The target is an excisionase from Microbacteriaceae, possibly one domain of it: MTSLHNSQTPTRTWLRYAEAASYLGTSERQLRRLVADKKIGHTKLGLHTLFSPDQLDAYIEARTFTPEQQS

The starting binder is a nanobody (VHH), numbered sequentially along its chain: QVQLVESGGGLVQAGGSLRLSCAASGRTSSIARTGWFRQAPGKERESVAAISGFSGRTHYADSVKGRFTISRDNSKNTVYLQMNSLKPEDTAVYYCAAVRLSDDDDGGLTYYWGQGTQVTVSS

Backbone model:
């Protein structure tokens, strides 16, 4: 089997809470709160909560383009 | 905690090209998004282009699509804005910005801004 598809940089990377929190630059506790409050997209696979980069990006993209909480 | 330094601005003729650089230092591993904003005199600051921290997904304002390209070099912690086919309307101060989600309980965003670099496009 070739190593051409190294899992280090797949085009579809599923992230668990720790990796997703790191991706967002926040804590797992904060990310779990965002999920509980239904503020961030996620995928349930059985008992597991998973995040794609697209779901995490969508959260940030909806909240950016201002330097702060602009009216 | 994150410092951003822009470079590459200057005076250029209409139709010309310029490449802006944004070098990041400090705690760069948790930046969720980096982008470029611009502000012309008497106008509001507007988003130009952005690139996502992990996925590399890009977004462009309609006014620059097809002319500007944002890219990233992770080995240098640097984001670039290649500006082609420049127009006098592109004249502005260009700011690099990086954003991370706060790790406190309010879920807020923390923005870091560069000092800005002037781009002037002469007709």
């Amino acid at each position: 089997m070739t190593s051409l598809h190294n899992s280090q940089t797949p085009t579809r990377t599923w992230l668990r809470y720790a990796e997703a929190a790191s991706y967002l630059g926040t804590s797992e506790r904060q990310l779990r709160r965002l999920v509980a409050d239904k503020k961030i997209g996620h995928t349930k696979l059985g008992l597991h909560t998973l995040f794609s980069p697209d779901q995490l990006d969508a959260y940030i993209e909806a909240r950016t383009f201002t330097p702060e909480q602009q009216s | 905690q994150v410092q951003l330094v822009e470079s590459g601005g200057g005076l250029v003729q209409a139709g010309g090209s310029l490449r802006l650089s944004c070098a990041a230092s400090g705690r760069t591993s948790s930046i969720a998004r980096t982008g470029w904003f611009r502000q012309a005199p008497g106008k509001e600051r507007e988003s130009v282009a952005a690139i996502s921290g992990f996925s590399g997904r890009t977004h462009y304002a309609d006014s620059v699509k097809g002319r500007f390209t944002i890219s990233r070099d992770n080995s240098k912690n640097t984001v670039y804005l290649q500006m082609n086919s420049l127009k006098p309307e592109d004249t502005a101060v260009y700011y690099c910005a990086a954003v991370r989600l706060s790790d406190d309980d309010d879920g807020g965003l923390t923005y870091y801004w560069g000092q800005g670099t002037q781009v002037t496009v002469s007709s």

The site spans helices and loops of the target. The binder's CDR1 and CDR2 face an acidic helix carrying Asp54, Asp57 and Glu61, with Tyr23, Pro53 and Ile60 offering nonpolar surface nearby. CDR3 runs along target Leu24 to Thr26 and reaches Arg29, Arg33, Tyr59 and Arg63. All structures and binding changes described here are computed, and none has been checked by experiment. Each candidate is built on and compared with the working design, the best one so far.

In the S30R and Y111W variant, predicted recognition of the target is poorer than in the starting design. Binder Ser30 (CDR1) only grazes target Ser22, Leu24 and Gly25, and Tyr111 (CDR3) lies loosely against target Arg63 to Phe65. The candidate has no reliable pose, so the contacts do not explain the loss.

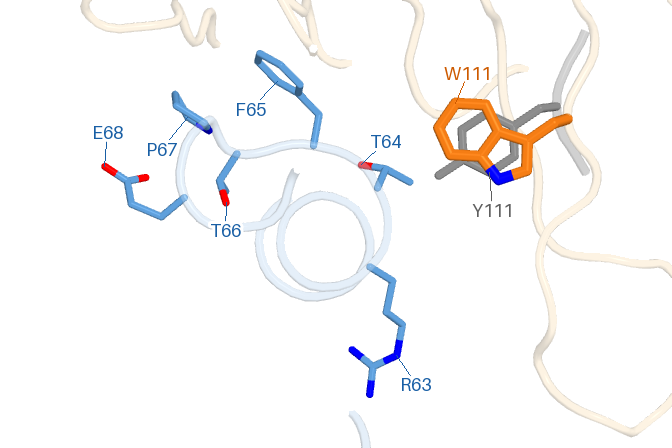
Y111W is shown near target Arg63 to Glu68, with the old side chain gray, the new one orange and target residues blue. In every panel, a dashed line is a polar contact in that particular model; the text follows the consensus of the predictions, so the two can differ.

The next candidate models R57K, which appears to impair binding. Binder Arg57 in CDR2 forms salt bridges with target Asp54 and Glu61 and rests against Asp57. Lysine's placement is uncertain; it keeps the charge, but may span these carboxylates less well than arginine's broad guanidinium group.

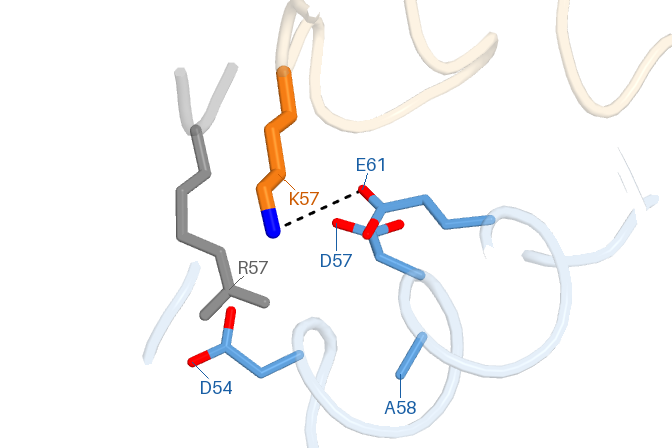
R57K is shown beside target Asp54, Asp57 and Glu61.

With D103K and G108W on the binder, predicted affinity decreases. In CDR3, Asp103 skims target Gly25 to Ser27 and Arg29, while Gly108 has no steady partner. No dependable pose emerges, and either the charge reversal near an arginine or the added bulk could be responsible.

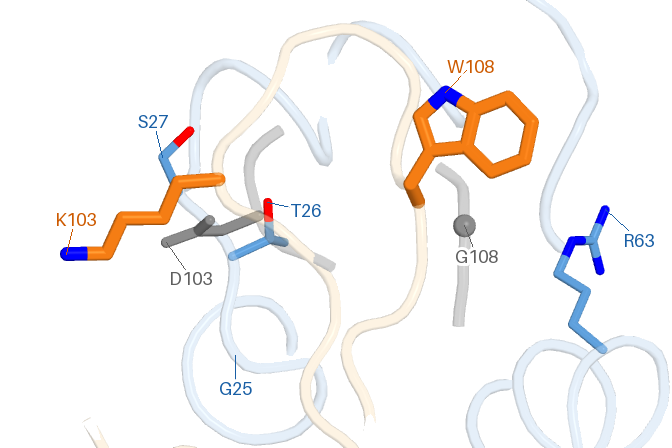
D103K and G108W are shown with target Gly25 to Ser27 and Arg63.

Once L101E and D103Y are made, the modeled interaction is severely undermined. Binder Leu101 in CDR3 shares a backbone hydrogen bond with target Leu24 and nestles among Leu24, Thr26 and Tyr59. A carboxylate probably suits this largely nonpolar patch poorly, although the new contacts are unresolved and D103Y may contribute.

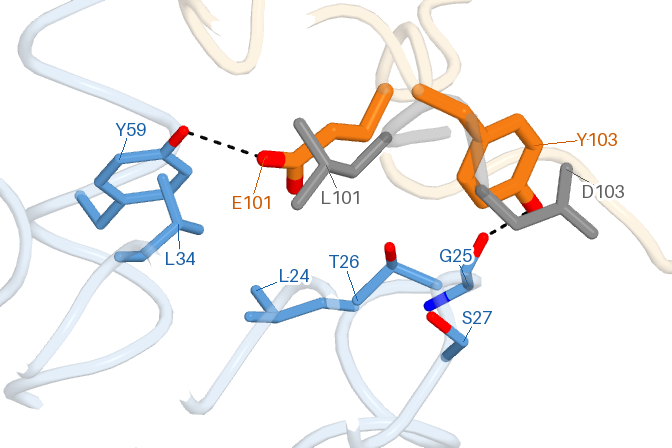
L101E and D103Y are shown with target Leu24 to Ser27, Leu34 and Tyr59.

In the R100K and Y111F variant, computed recognition is poorer than in the working design. Binder Arg100 in CDR3 hydrogen-bonds to the backbone of target Gly25, whereas binder Tyr111 is peripheral. Both substitutions are conservative, and with no trustworthy pose the cause remains open.

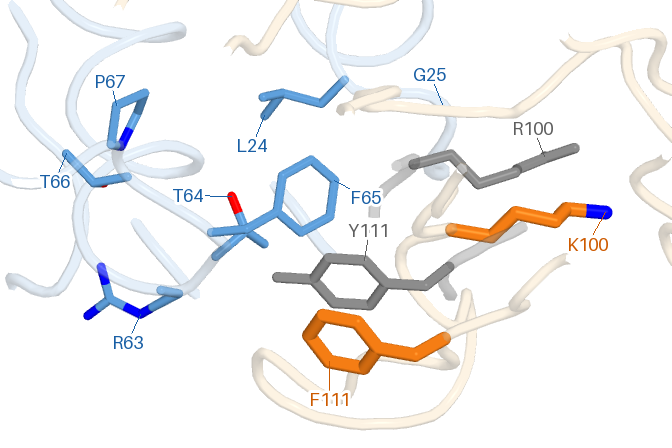
R100K and Y111F are shown with target Leu24, Gly25 and Arg63 to Pro67.

Modeled together, D103E and G107L appear to impair binding. The first lengthens a lightly engaged acid. The second adds a side chain where CDR3 brushes target Gln30, Arg33, Tyr59 and Arg63. Crowding there is plausible, but the candidate cannot be placed with confidence.

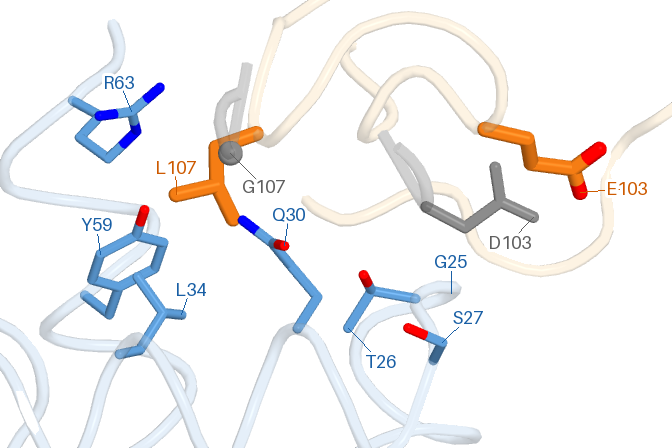
D103E and G107L are shown with target Gly25 to Ser27, Gln30, Tyr59 and Arg63.

With S30H and R100T, expected affinity falls below that of the working design. Both binder positions lie near target Gly25, and threonine may be too short to reach the backbone that arginine bonds to. The new arrangement is uncertain, and the two effects cannot be separated.

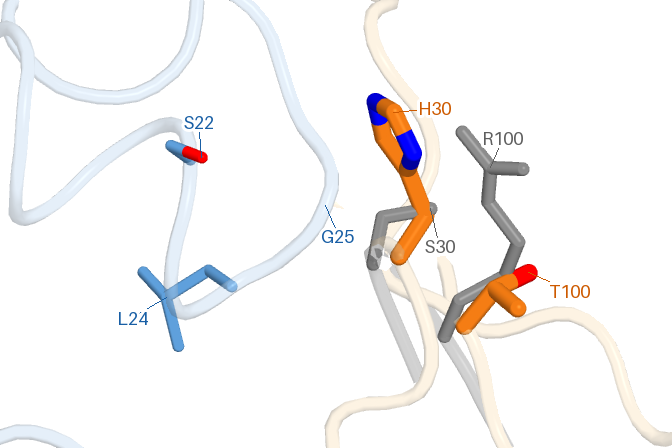
S30H and R100T are overlaid on the earlier pose near target Ser22, Leu24 and Gly25.

Once S30L and D103V are made, the predicted interaction is roughly preserved. Binder Leu30 now rests on target Gly25, and the backbone of binder Val103 hydrogen-bonds to target Gln30. Binder Asp105 loses its backbone bond to target Arg33, perhaps offsetting these gains. Neither substitution is kept.

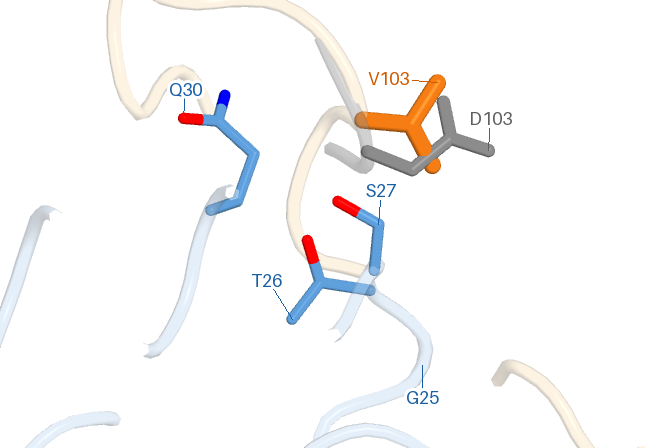
D103V is shown beside target Gly25 to Ser27 and Gln30.

In the F54W and D103Q variant, modeled recognition about equals that of the working design. Binder Phe54 in CDR2 lies against target Tyr23 and Pro53; tryptophan gives up Pro53 but keeps Tyr23 and bonds to it through its own backbone. Binder Gln103 stays marginal, and the bond from binder Asp105 to target Arg33 is again lost. Another aromatic ring seems acceptable at position 54, but the starting sequence remains the working design.

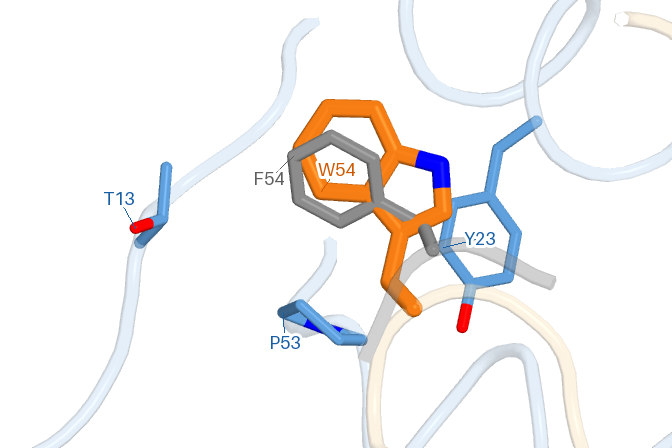
F54W is shown with target Thr13, Tyr23 and Pro53.

The substitution modeled next is S55D, and it appears to enhance binding greatly. Binder Ser55 in CDR2 hydrogen-bonds to target Asp57, whereas aspartate only grazes Tyr23 and Pro53, and the pose shifts. Binder Arg33 in CDR1 gains a salt bridge with target Asp57, and binder Phe54 reaches target Leu15 and Glu19. In exchange, Arg33 loses its packing against target Glu61 and its bond to Thr64, and binder Ala32 leaves target Ile60. The benefit seems indirect: repulsion from Asp57 may nudge the binder into a better fit. S55D is carried forward.

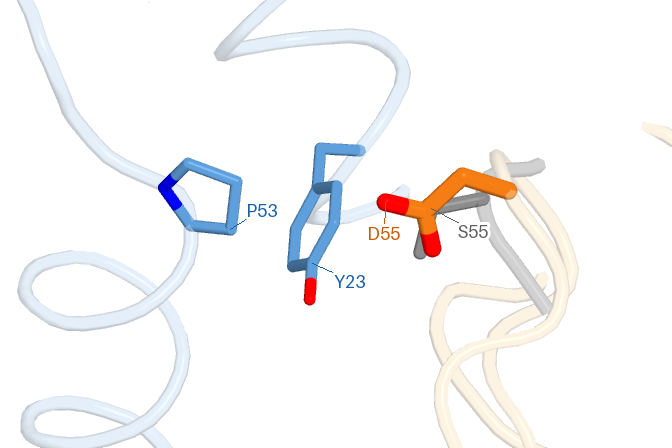
S55D is shown near target Tyr23 and Pro53, with the old binder overlaid on the new pose.

With R100L and G107F added, predicted affinity drops sharply relative to the new working design. Leucine cannot make arginine's side-chain hydrogen bond to target Gly25. The backbone of binder Gly107 now bonds to target Tyr59, an approach that a ring might obstruct. No reliable pose distinguishes these explanations.

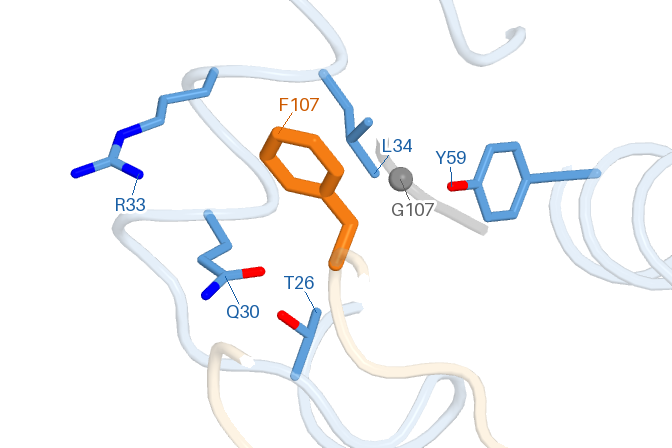
G107F is shown among target Thr26, Gln30, Arg33, Leu34 and Tyr59.

Once F54I is made, the computed interaction is badly weakened. Binder Phe54 covers target Leu15, Glu19, Ser22 and Tyr23. Isoleucine's contacts are unresolved, but the result suggests that hydrophobicity alone is insufficient and that this surface favors a broad, flat ring.

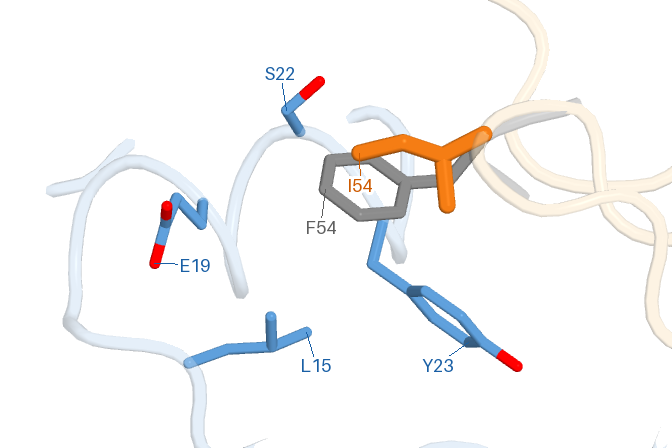
F54I is overlaid on the earlier pose beside target Leu15, Glu19, Ser22 and Tyr23.

In the L101Q and D106S variant, predicted recognition is far poorer. Binder Leu101 sits among target Leu24, Thr26, Leu34 and Tyr59, while Asp106 in CDR3 hardly meets that tyrosine. Polarity at position 101 is the likelier cause, consistent with the L101E candidate, though it is not isolated and the new pose is uncertain.

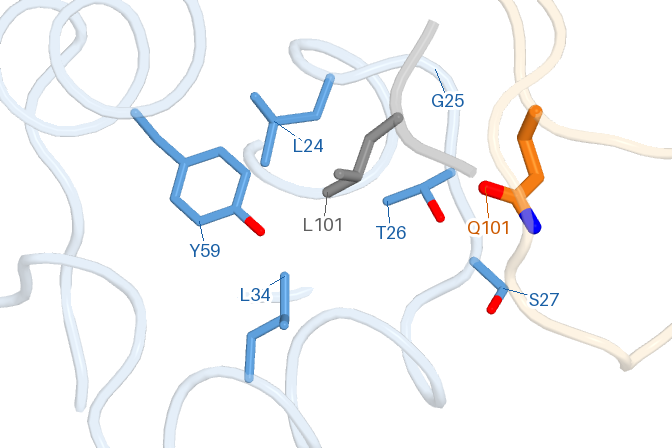
L101Q is overlaid on the earlier pose among target Leu24 to Ser27, Leu34 and Tyr59.

Modeled alone, R33N appears to impair binding severely. Binder Arg33 pairs with target Asp57 and Glu61 and leans on Ile60. No convincing pose results, but short, neutral asparagine cannot form those salt bridges, which probably accounts for the loss.

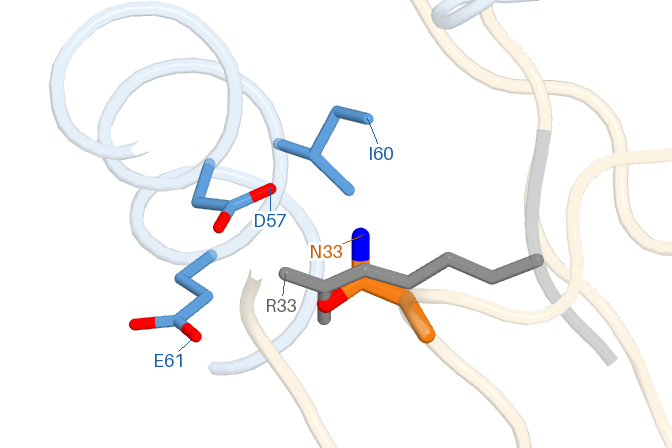
R33N is shown facing target Asp57, Ile60 and Glu61.

With G53E and R100H on the binder, predicted affinity increases. Position 53 in CDR2 has no steady target contact before or after. Histidine at 100 keeps arginine's packing against target Gly25 and the hydrogen bond to its backbone, while binder Leu101 loses its packing with target Leu34. These contacts do not explain the gain, and neither substitution can be credited alone. Both join the working design.

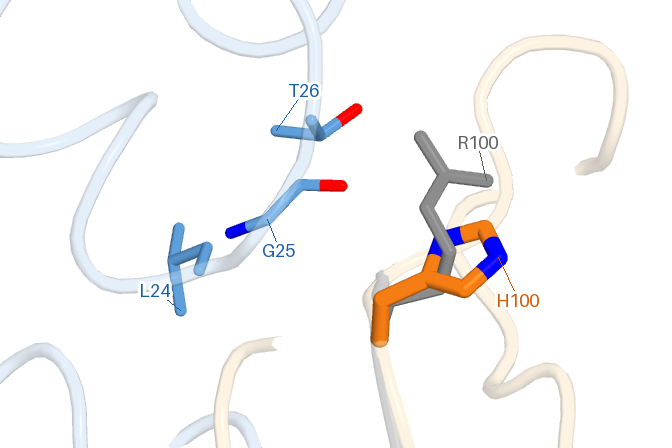
R100H is shown beside target Leu24, Gly25 and Thr26.

Once S52D and F54G are made, the modeled interaction is greatly undermined. Binder Ser52 in CDR2 lightly touches target Tyr23, part of the patch under binder Phe54. The candidate adopts a different pose in which neither new residue holds a contact. Losing the ring is a likely cause, as with F54I, though the added charge may also matter.

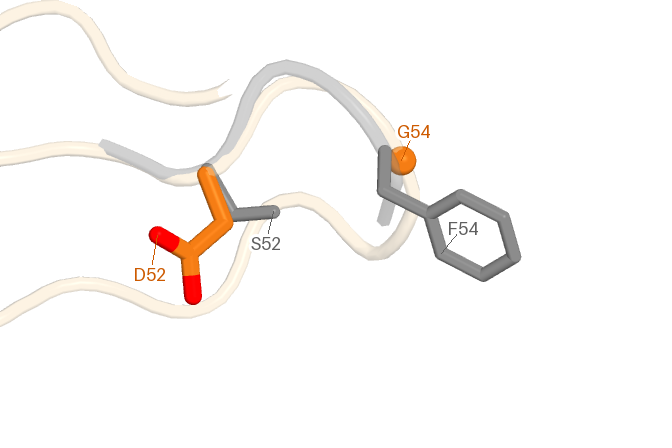
S52D and F54G are shown with the old binder overlaid on the new pose and no target residue close enough to draw.

In the R57K and Y111I variant, computed recognition is much poorer than in the working design. Binder Arg57 now bridges target Asp54 and Asp57 and lies on Pro53, while binder Tyr111 remains at the edge. The new contacts are unknown, but the earlier loss with R57K alone suggests that lysine is at least partly responsible.

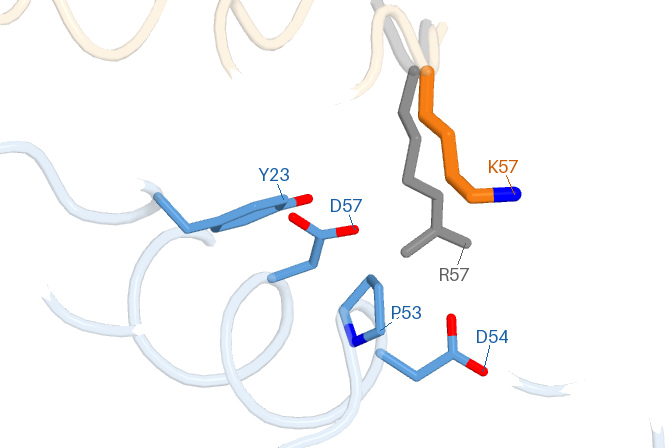
R57K is overlaid on the earlier pose near target Tyr23, Pro53, Asp54 and Asp57.

Another candidate models H59S, which appears to impair binding greatly. Binder His59 in CDR2 presses against target Asp57, whereas serine only skims Glu61. Binder Arg33 also loses its salt bridge with Asp57, and binder Phe54 its packing against target Glu19, so histidine may brace the surrounding interface.

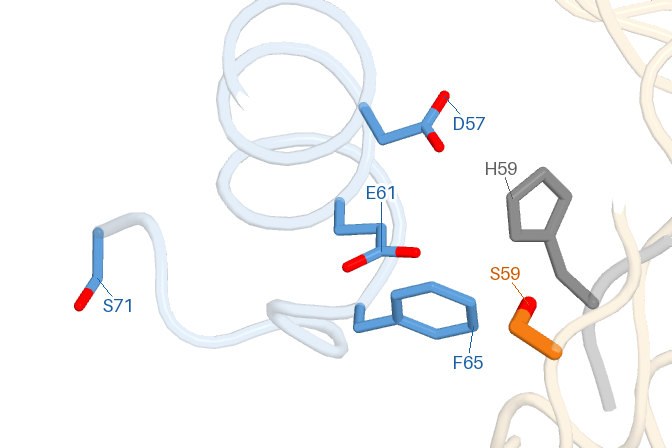
H59S is shown with target Asp57, Glu61, Phe65 and Ser71.

With G107Q, expected affinity decreases steeply. Binder Gly107 hydrogen-bonds through its backbone to target Tyr59, and the candidate has no dependable pose. A side chain may crowd this approach or disfavor a backbone shape that glycine allows, which would also fit the leucine and phenylalanine candidates.

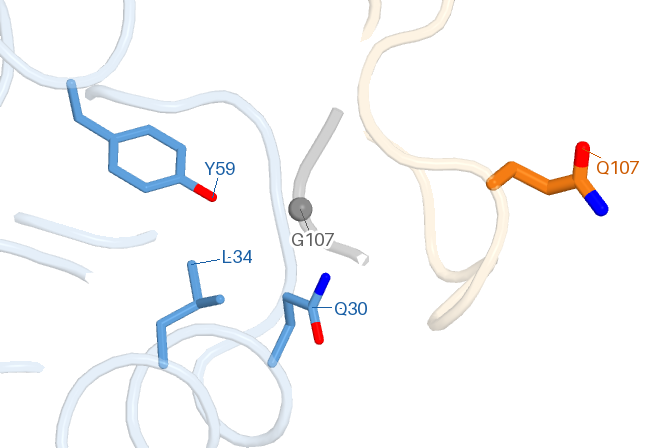
G107Q is overlaid on the earlier pose near target Gln30, Leu34 and Tyr59.

The best design overall carries G53E, S55D and R100H, and is predicted to bind far better than the start, with moderate confidence in its modeled interface: QVQLVESGGGLVQAGGSLRLSCAASGRTSSIARTGWFRQAPGKERESVAAISEFDGRTHYADSVKGRFTISRDNSKNTVYLQMNSLKPEDTAVYYCAAVHLSDDDDGGLTYYWGQGTQVTVSS

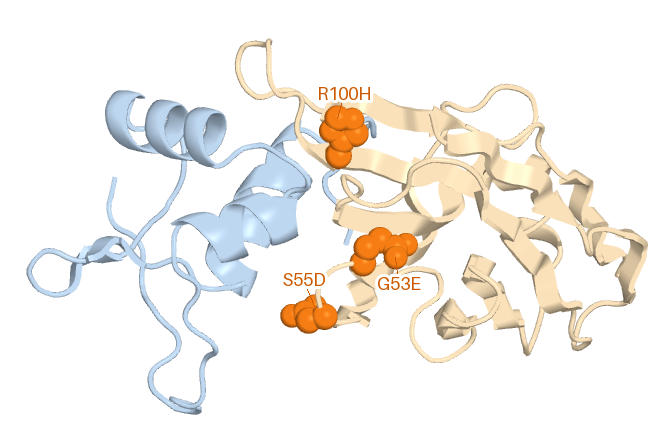
The final complex is shown with the target pale blue, the binder pale orange and the side chains from G53E, S55D and R100H as orange spheres.

The predictions favor a binder that meets the target's acidic helix (Asp54, Asp57 and Glu61) with arginines at positions 33 and 57, supported by histidine at 59. They favor aspartate at binder position 55, apparently for its effect on the pose, and an aromatic ring at 54 over target Leu15, Glu19, Ser22 and Tyr23. In CDR3, they favor leucine at 101 against target Leu24, Thr26 and Tyr59, and glycine at 107. Position 100 seems to suit a side chain that hydrogen-bonds to the backbone of target Gly25, with histidine preferred in combination with binder Glu53.

The predictions argue against shortening either arginine, replacing the ring at 54 with an aliphatic side chain, shrinking His59 or adding bulk at 107. Polar residues at 101 also look unfavorable, although that evidence comes only from paired substitutions. No candidate altering binder position 30, 103 or 111 brings a predicted gain.